# Shaping a minibinder against a DUF2513 protein

The starting design is a 91-residue helical minibinder that sits against a largely helical surface of its target, a DUF2513 domain-containing protein from Pseudomonadota.

Target sequence: MKRNFDLIRKLLFLFEERDRSEVLELPEVDGYLPEIIGYHLRLLYDAGFLRCESVKSSTSDRVIRVLPFELTWEGHEFLDKVRSEGTWNKIKSYSKDKGLSLSFSIVSELAKRLALSALEGV

Starting binder: SGGDPENMNRAEEAAELDILENALLILGDMFAPEDREEATRLYRRMKRAYRKGGPGNKRKFVRYHYQLRDAFRRAVRRAEAREAAEAQQNQ

Predicted structure:
Amino acid sequence: MKRNFDLIRKLLFLFEERDRSEVLELPEVDGYLPEIIGYHLRLLYDAGFLRCESVKSSTSDRVIRVLPFELTWEGHEFLDKVRSEGTWNKIKSYSKDKGLSLSFSIVSELAKRLALSALEGV
Amino acid sequence: SGGDPENMNRAEEAAELDILENALLILGDMFAPEDREEATRLYRRMKRAYRKGGPGNKRKFVRYHYQLRDAFRRAVRRAEAREAAEAQQNQ
């Protein structure tokens, strides 16, 4: 499965908007199959952007699945970099024009470059 | 942006606040905590002056605009210097 940063951004907003830190194992996002959503929840957990309860094996401490319920501090900070539609659209356009695969670090770096350029006031 | 804040109309002022808010959101995690706090405080004062309006608040808006851009420049310079020093120590 390929990483979809539009879905990543939508999931981050969804968890930010929650009033309570209750487990939301599988949120619904229009246009995405549950398997794709689940994959992206795991990507966000692995990146340290979602806080999760774990489900462990009955015979070991091995984590067999994760149950997300809130953004981490790092998750909030990443969302802030792509919060603006203008910034997000420019990042996607740059990726498309350059044939550049996005990652969390690349998105963060592009967002910072765009913000610094805007401060120069050209 | 970067136009003269003294001559901005209300729509241009709102757009400038949006640019500066976005910059704070994106760049803030690279700033030292005290630099981030200062930039945040200046942004809030600038926005409050915008919301109140009128000639006195326009003068405040202009003053806070210059102070905030200076704060951003200092915060970015210090963050870049810290990153460079850390990279040298890790060689």
């Amino acid at each position: 499965m390929k990483r979809n940063f539009d879905l990543i951004r939508k999931l981050l907003f969804l968890f930010e908007e929650r009033d309570r830190s209750e487990v939301l194992e599988l949120p619904e996002v229009d246009g995405y199959l549950p398997e794709i959503i689940g994959y992206h929840l795991r990507l966000l957990y692995d990146a340290g952007f979602l806080r999760c309860e774990s489900v462990k094996s009955s015979t070991s401490d091995r984590v067999i699945r994760v149950l997300p319920f809130e953004l981490t501090w790092e998750g909030h900070e990443f969302l802030d970099k792509v919060r603006s539609e203008g910034t997000w659209n420019k990042i996607k356009s740059y990726s498309k024009d350059k044939g550049l695969s996005l990652s969390f670090s690349i998105v963060s770096e592009l967002a910072k470059r765009l913000a610094l350029s805007a401060l120069e006031g050209v | 942006s970067g136009g003269d804040p003294e001559n901005m109309n209300r729509a241009e002022e709102a757009a400038e606040l949006d640019i500066l808010e976005n910059a704070l959101l994106i760049l803030g995690d690279m700033f030292a905590p005290e630099d981030r706090e200062e930039a945040t405080r200046l942004y809030r004062r600038m926005k409050r002056a915008y919301r109140k309006g009128g000639p006195g608040n326009k003068r405040k808006f202009v003053r806070y605009h210059y102070q905030l851009r200076d704060a951003f420049r200092r915060a970015v310079r210090r963050a870049e210097a810290r990153e460079a020093a850390e990279a040298q120590q890790n060689q």

Binder helix 1 supplies most of the contacts, helix 2 adds a salt bridge from Arg36 to target Glu77, and helix 3 covers target Leu116 and Leu119. All structures and binding effects here are computed predictions, not laboratory measurements.

Each mutant is made from the template, meaning the best design so far, and compared with it. Mutations are always in the binder.

## 1. Asn22His

Asn22 in helix 1 hydrogen-bonds to target Thr87. What happens with histidine there?

Result: Predicted binding is greatly reduced, and no reliable bound arrangement emerges. The ring may be too bulky for this polar site.

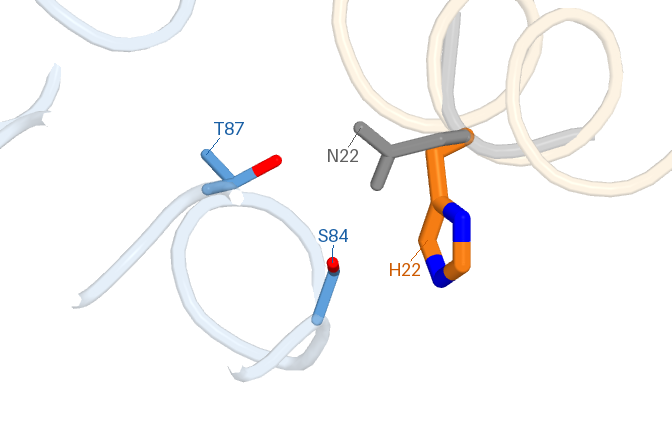
Asn22His beside target Ser84 and Thr87, with the old side chain gray, the new one orange and target residues blue. Only one of the repeated predictions is pictured each time, with dashes for its possible hydrogen bonds; the text follows the consensus of the predictions, so the two can differ.

## 2. Ile19Glu and Asn22Ser

In helix 1, Ile19 grazes target Ala118 and Asn22 bonds to target Thr87. How do glutamate and serine compare?

Result: This mutant is a poorer predicted binder. Glu19 gains a salt bridge to target Lys90, while binder Asp29 loses one to target Lys81. Ser22 only brushes target Ser84 and Thr87 and may be too short to bond, though neither mutation is tested alone.

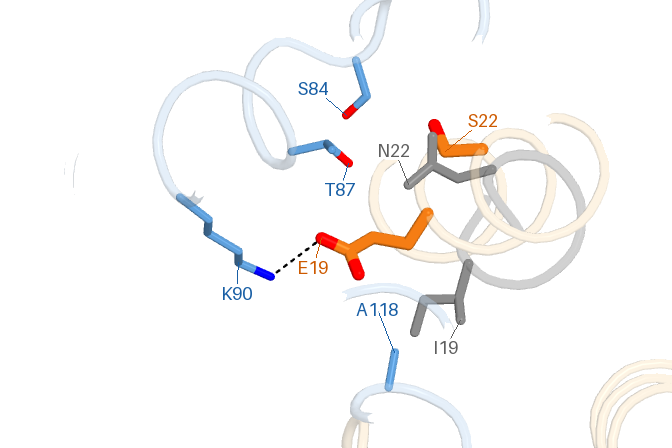
Ile19Glu and Asn22Ser with target Ser84, Thr87, Lys90 and Ala118.

## 3. Phe72Met

Phe72 in helix 3 rests on target Leu119. What does a flexible methionine do?

Result: Predicted affinity increases, and the mutant becomes the template. Met72 still meets target Leu119, now joined by binder Leu27, while Arg69 and Arg73 gain hydrogen bonds to the target backbone. Some helix 1 contacts go, including Asp29's salt bridge. Removing the rigid ring may let helix 3 settle more favorably.

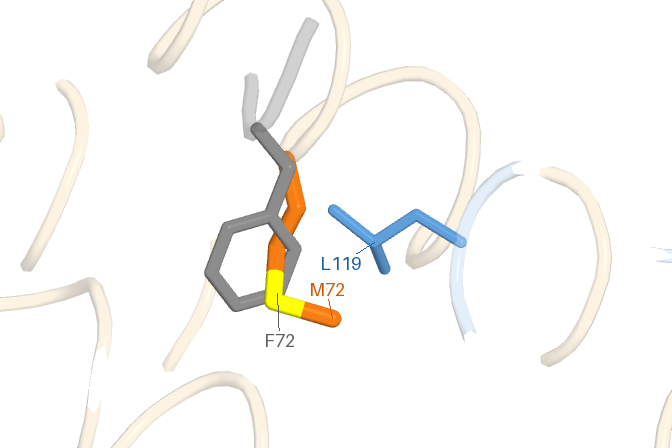
Phe72Met beside target Leu119.

## 4. Leu25Phe and Arg73Gly

Leu25 in helix 1 lies against target Asp80; Arg73 in helix 3 touches target Leu119 and bonds to its backbone. What follows from enlarging the first and removing the second side chain?

Result: Predicted binding is sharply reduced, with no dependable placement of the binder. Crowding, a lost hydrogen bond or a helix loosened by glycine could each contribute.

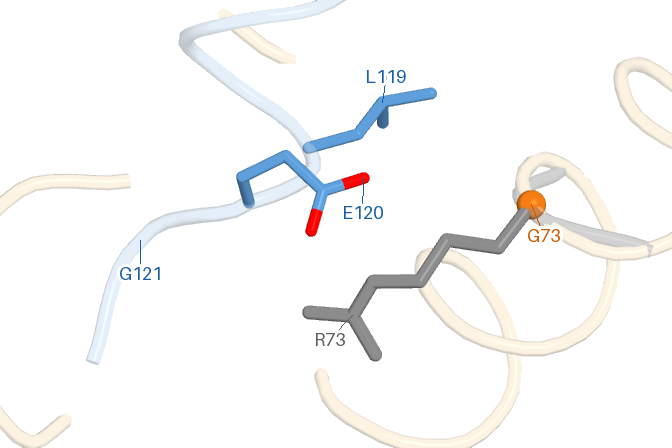
Arg73Gly overlaid on the template's pose, with target Leu119, Glu120 and Gly121.

## 5. Ile26Trp

Ile26 in helix 1 nestles among target Lys81, Ala111 and Ala115. How does tryptophan fare?

Result: The mutation is predicted to impair binding severely. No convincing complex forms, probably because the double ring exceeds the space between the target helices.

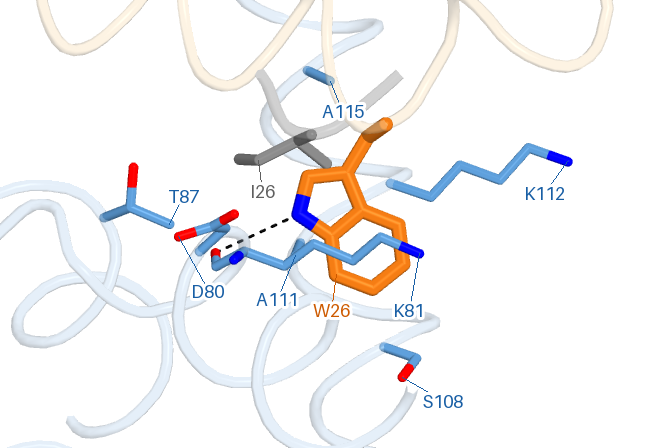
Ile26Trp among target residues including Lys81, Ala111 and Ala115.

## 6. Ile26Leu

What if Ile26, in that same hollow, becomes the equally sized leucine?

Result: Predicted affinity decreases steeply. Leu26 touches the same target residues, and binder Arg69 adds a backbone bond to target Gly121, so the contacts do not explain the drop. Isoleucine's branching near the backbone may matter for fit.

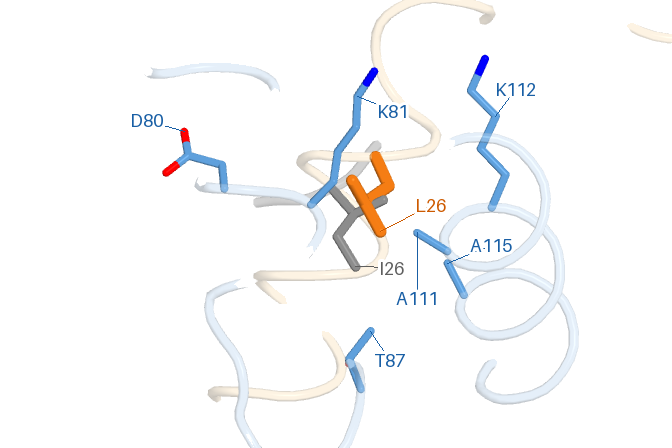
Ile26Leu with nearby target residues including Lys81, Ala111 and Ala115.

## 7. Met30Asn and Arg69Glu

Met30 in helix 1 skims target Lys112, while Arg69 in helix 3 bonds to the backbone of target Ala118 and Leu119. What do a shorter polar residue and a charge reversal bring?

Result: The mutant is predicted to bind far more weakly. Asn30 makes no lasting contact, and Glu69 hardly reaches target Ala118. Glutamate cannot donate hydrogen bonds to backbone carbonyls, which plausibly accounts for part of the loss.

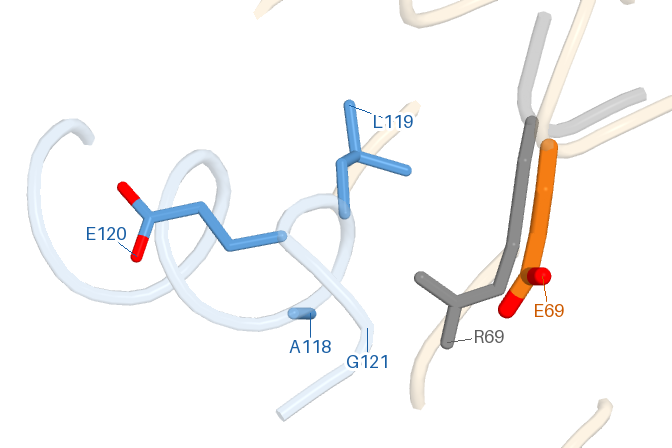
Arg69Glu beside target Ala118 through Gly121.

## 8. Leu27Pro and Arg69Lys

Leu27 in helix 1 covers target Ala115, Leu116 and Leu119, and Arg69 bonds to the target backbone nearby. How do proline and lysine behave?

Result: This is a much poorer predicted binder, whose position on the target is uncertain. Proline likely distorts helix 1, but lysine's share cannot be separated.

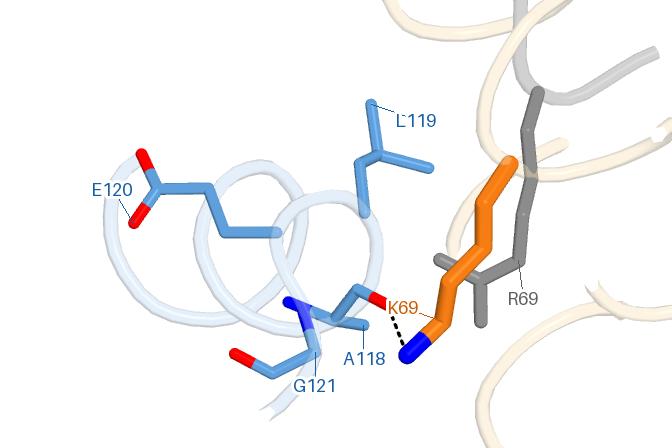
Arg69Lys beside target Ala118 through Gly121.

## 9. Asn22Asp

Asn22 touches target Ser84 and bonds to target Thr87. What does a negative charge of similar shape do?

Result: Predicted binding is improved, and Asp22 joins Met72 in the template. It hydrogen-bonds to both target residues, although binder Leu27 loses touch with target Leu119. A compact carboxylate probably suits the paired hydroxyls better than an amide does.

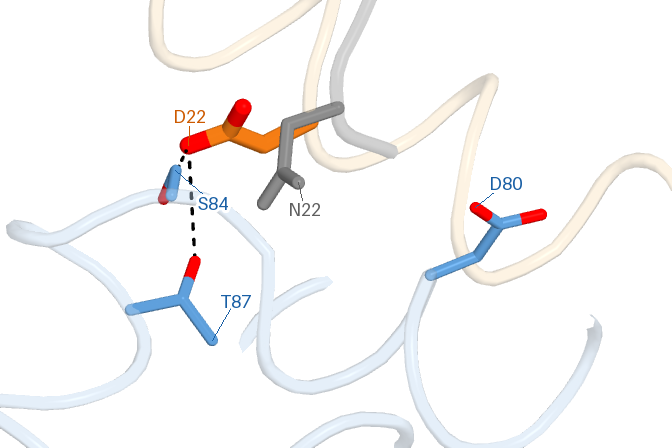
Asn22Asp with target Asp80, Ser84 and Thr87.

## 10. Tyr66Leu and Arg73Lys

In helix 3, Tyr66 brushes target Val122 and Arg73 bonds to the backbone of target Leu119. What changes with leucine and lysine?

Result: Predicted binding is essentially unchanged, so the template stays. Leu66 has no persistent contact, and Lys73 only grazes target Leu119 and Glu120. Arg73's hydrogen bond therefore seems dispensable here.

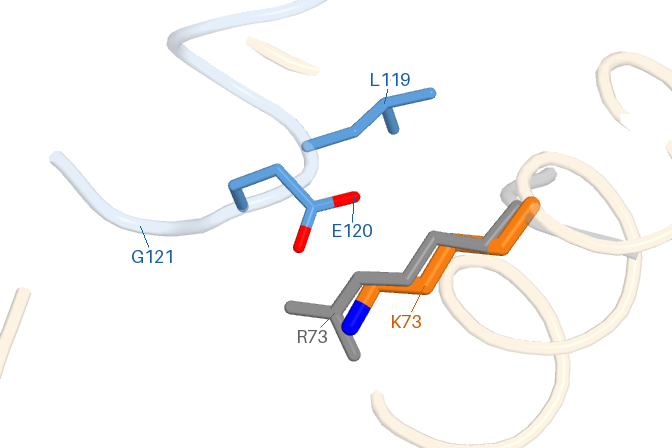
Arg73Lys with target Leu119, Glu120 and Gly121.

## 11. Arg69Tyr

Arg69 now bonds along the target backbone from Ala118 to Gly121 and leans on target Leu119. How does tyrosine compare?

Result: Predicted affinity decreases. Tyr69 keeps the packing but loses those hydrogen bonds. A new bond from binder Arg73 to the backbone of target Val122 apparently cannot compensate.

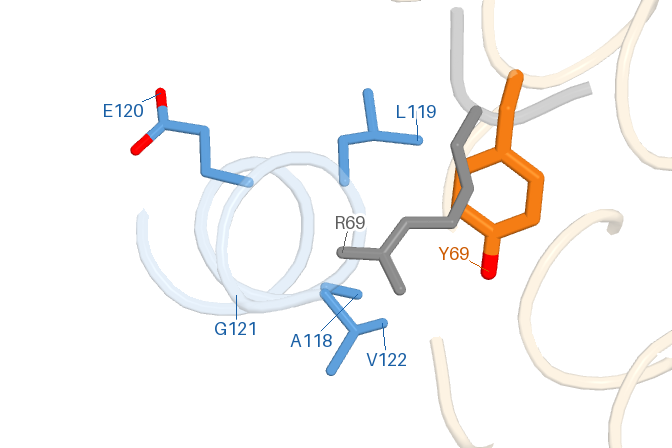
Arg69Tyr beside target Ala118 through Val122.

## 12. Ile26Tyr

Ile26 still sits among target Lys81, Ala111 and Ala115. What happens with tyrosine?

Result: Predicted binding is greatly reduced, leaving no trustworthy docked structure. Together with tryptophan and leucine, this suggests a site selective for both size and shape.

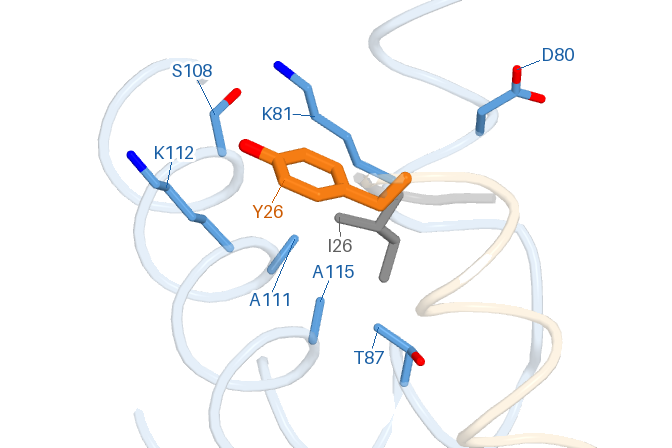
Ile26Tyr among target residues including Lys81, Ala111 and Ala115.

## 13. Met72Phe

Met72 contacts target Leu119. What does restoring phenylalanine do now that Asp22 is present?

Result: The reversal is predicted to impair binding. Phe72 keeps that contact and binder Asp29 regains its salt bridge, but Arg73 loses its bond to the target backbone. Since that bond seemed dispensable earlier, methionine's adaptable shape is the likelier advantage.

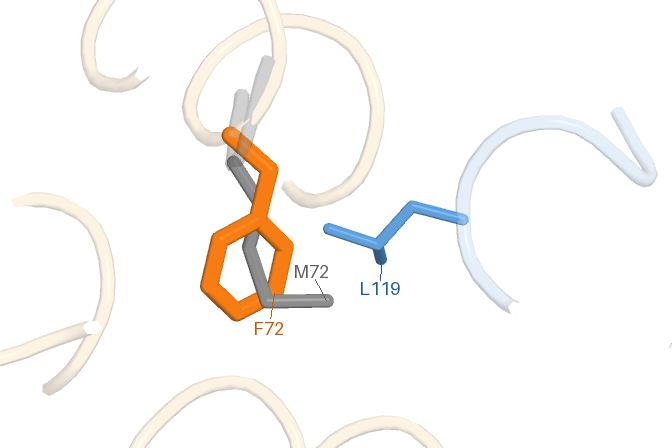
Met72Phe beside target Leu119.

## 14. Leu25Val and Ile26Leu

Leu25 meets target Asp80 and Arg83, next to Ile26 on target Lys81, Ala111 and Ala115. How do valine and leucine fare together?

Result: Predicted affinity decreases sharply. Val25 no longer reaches target Arg83, while Leu26 keeps its neighbors. Ile26Leu alone was very costly and may be sufficient explanation.

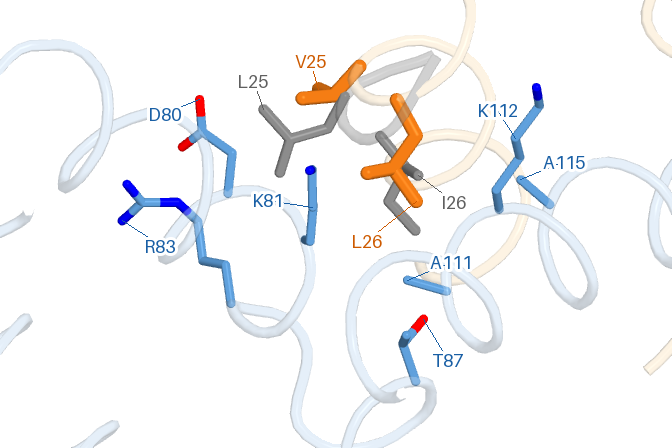
Leu25Val and Ile26Leu with target residues including Asp80, Lys81, Arg83 and Ala115.

## 15. Glu16Leu and Ala23Ile

In helix 1, Glu16 has no regular target contact and Ala23 touches target Ala115. What do two sizeable hydrophobic residues do?

Result: The mutant is predicted to bind more tightly and becomes the template. Ile23 covers target Ala118 and Leu119; Leu16 skims target Val122, which binder Leu20 now rests against. Asp29 recovers its salt bridge, while Arg69 loses backbone bonds to target Ala118 and Leu119. Broader nonpolar contact probably helps, though neither mutation can be credited alone.

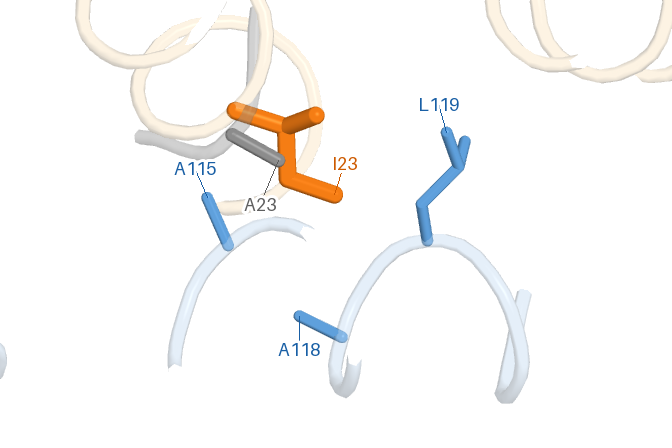
Ala23Ile with target Ala115, Ala118 and Leu119.

## 16. Ile23Met and Asp29Asn

Ile23 lies on target Ala118 and Leu119. Further along helix 1, Asp29 pairs with target Lys81 but sits near the like-charged target Glu77. What do methionine and neutral asparagine change?

Result: Predicted binding is reduced. Met23 additionally reaches target Val122, which binder Leu20 leaves. Asn29 touches target Glu77, but the salt bridges from binder positions 29 and 36 disappear. Those losses may outweigh any relief of repulsion, although the mutations' effects are not separated.

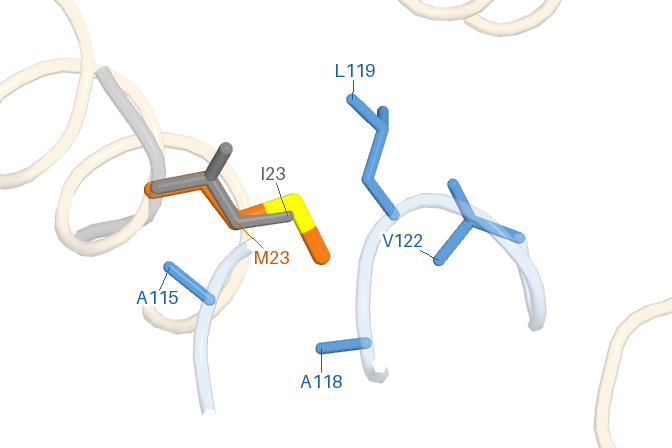
Ile23Met with target Ala115, Ala118, Leu119 and Val122.

## What this target wants

The best design is mutant 15, carrying Glu16Leu, Asn22Asp, Ala23Ile and Phe72Met. It is a far better predicted binder than the start, with a confidently modelled interface.

Final binder: SGGDPENMNRAEEAALLDILEDILLILGDMFAPEDREEATRLYRRMKRAYRKGGPGNKRKFVRYHYQLRDAMRRAVRRAEAREAAEAQQNQ

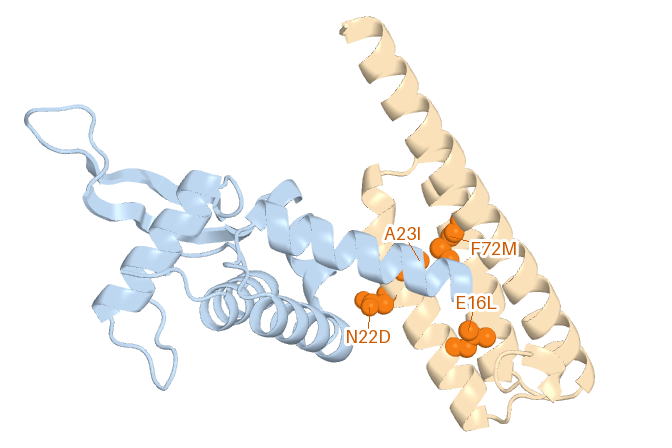
The final complex, with the target pale blue, the binder pale orange and side chains changed from the start as orange spheres.

The predictions favor a hydrophobic core built around binder Ile26, fitted against target Lys81, Ala111 and Ala115. Binder Ile23, Leu27, Met72 and Val76 cover the nonpolar target face from Ala115 to Leu119, with methionine preferred over phenylalanine at position 72.

Around that core, they favor binder Asp22 for the hydroxyls of target Ser84 and Thr87, and arginine at binder position 69 near the target's chain end. The best design also keeps salt bridges from Asp29 and Arg36 to target Lys81 and Glu77, while binder positions 66 and 73 tolerate some change.

The predictions argue against leucine or large rings at binder position 26, histidine at 22 and tyrosine at 69. Proline or glycine in the contacting helices also looks risky, though that evidence comes only from paired mutations.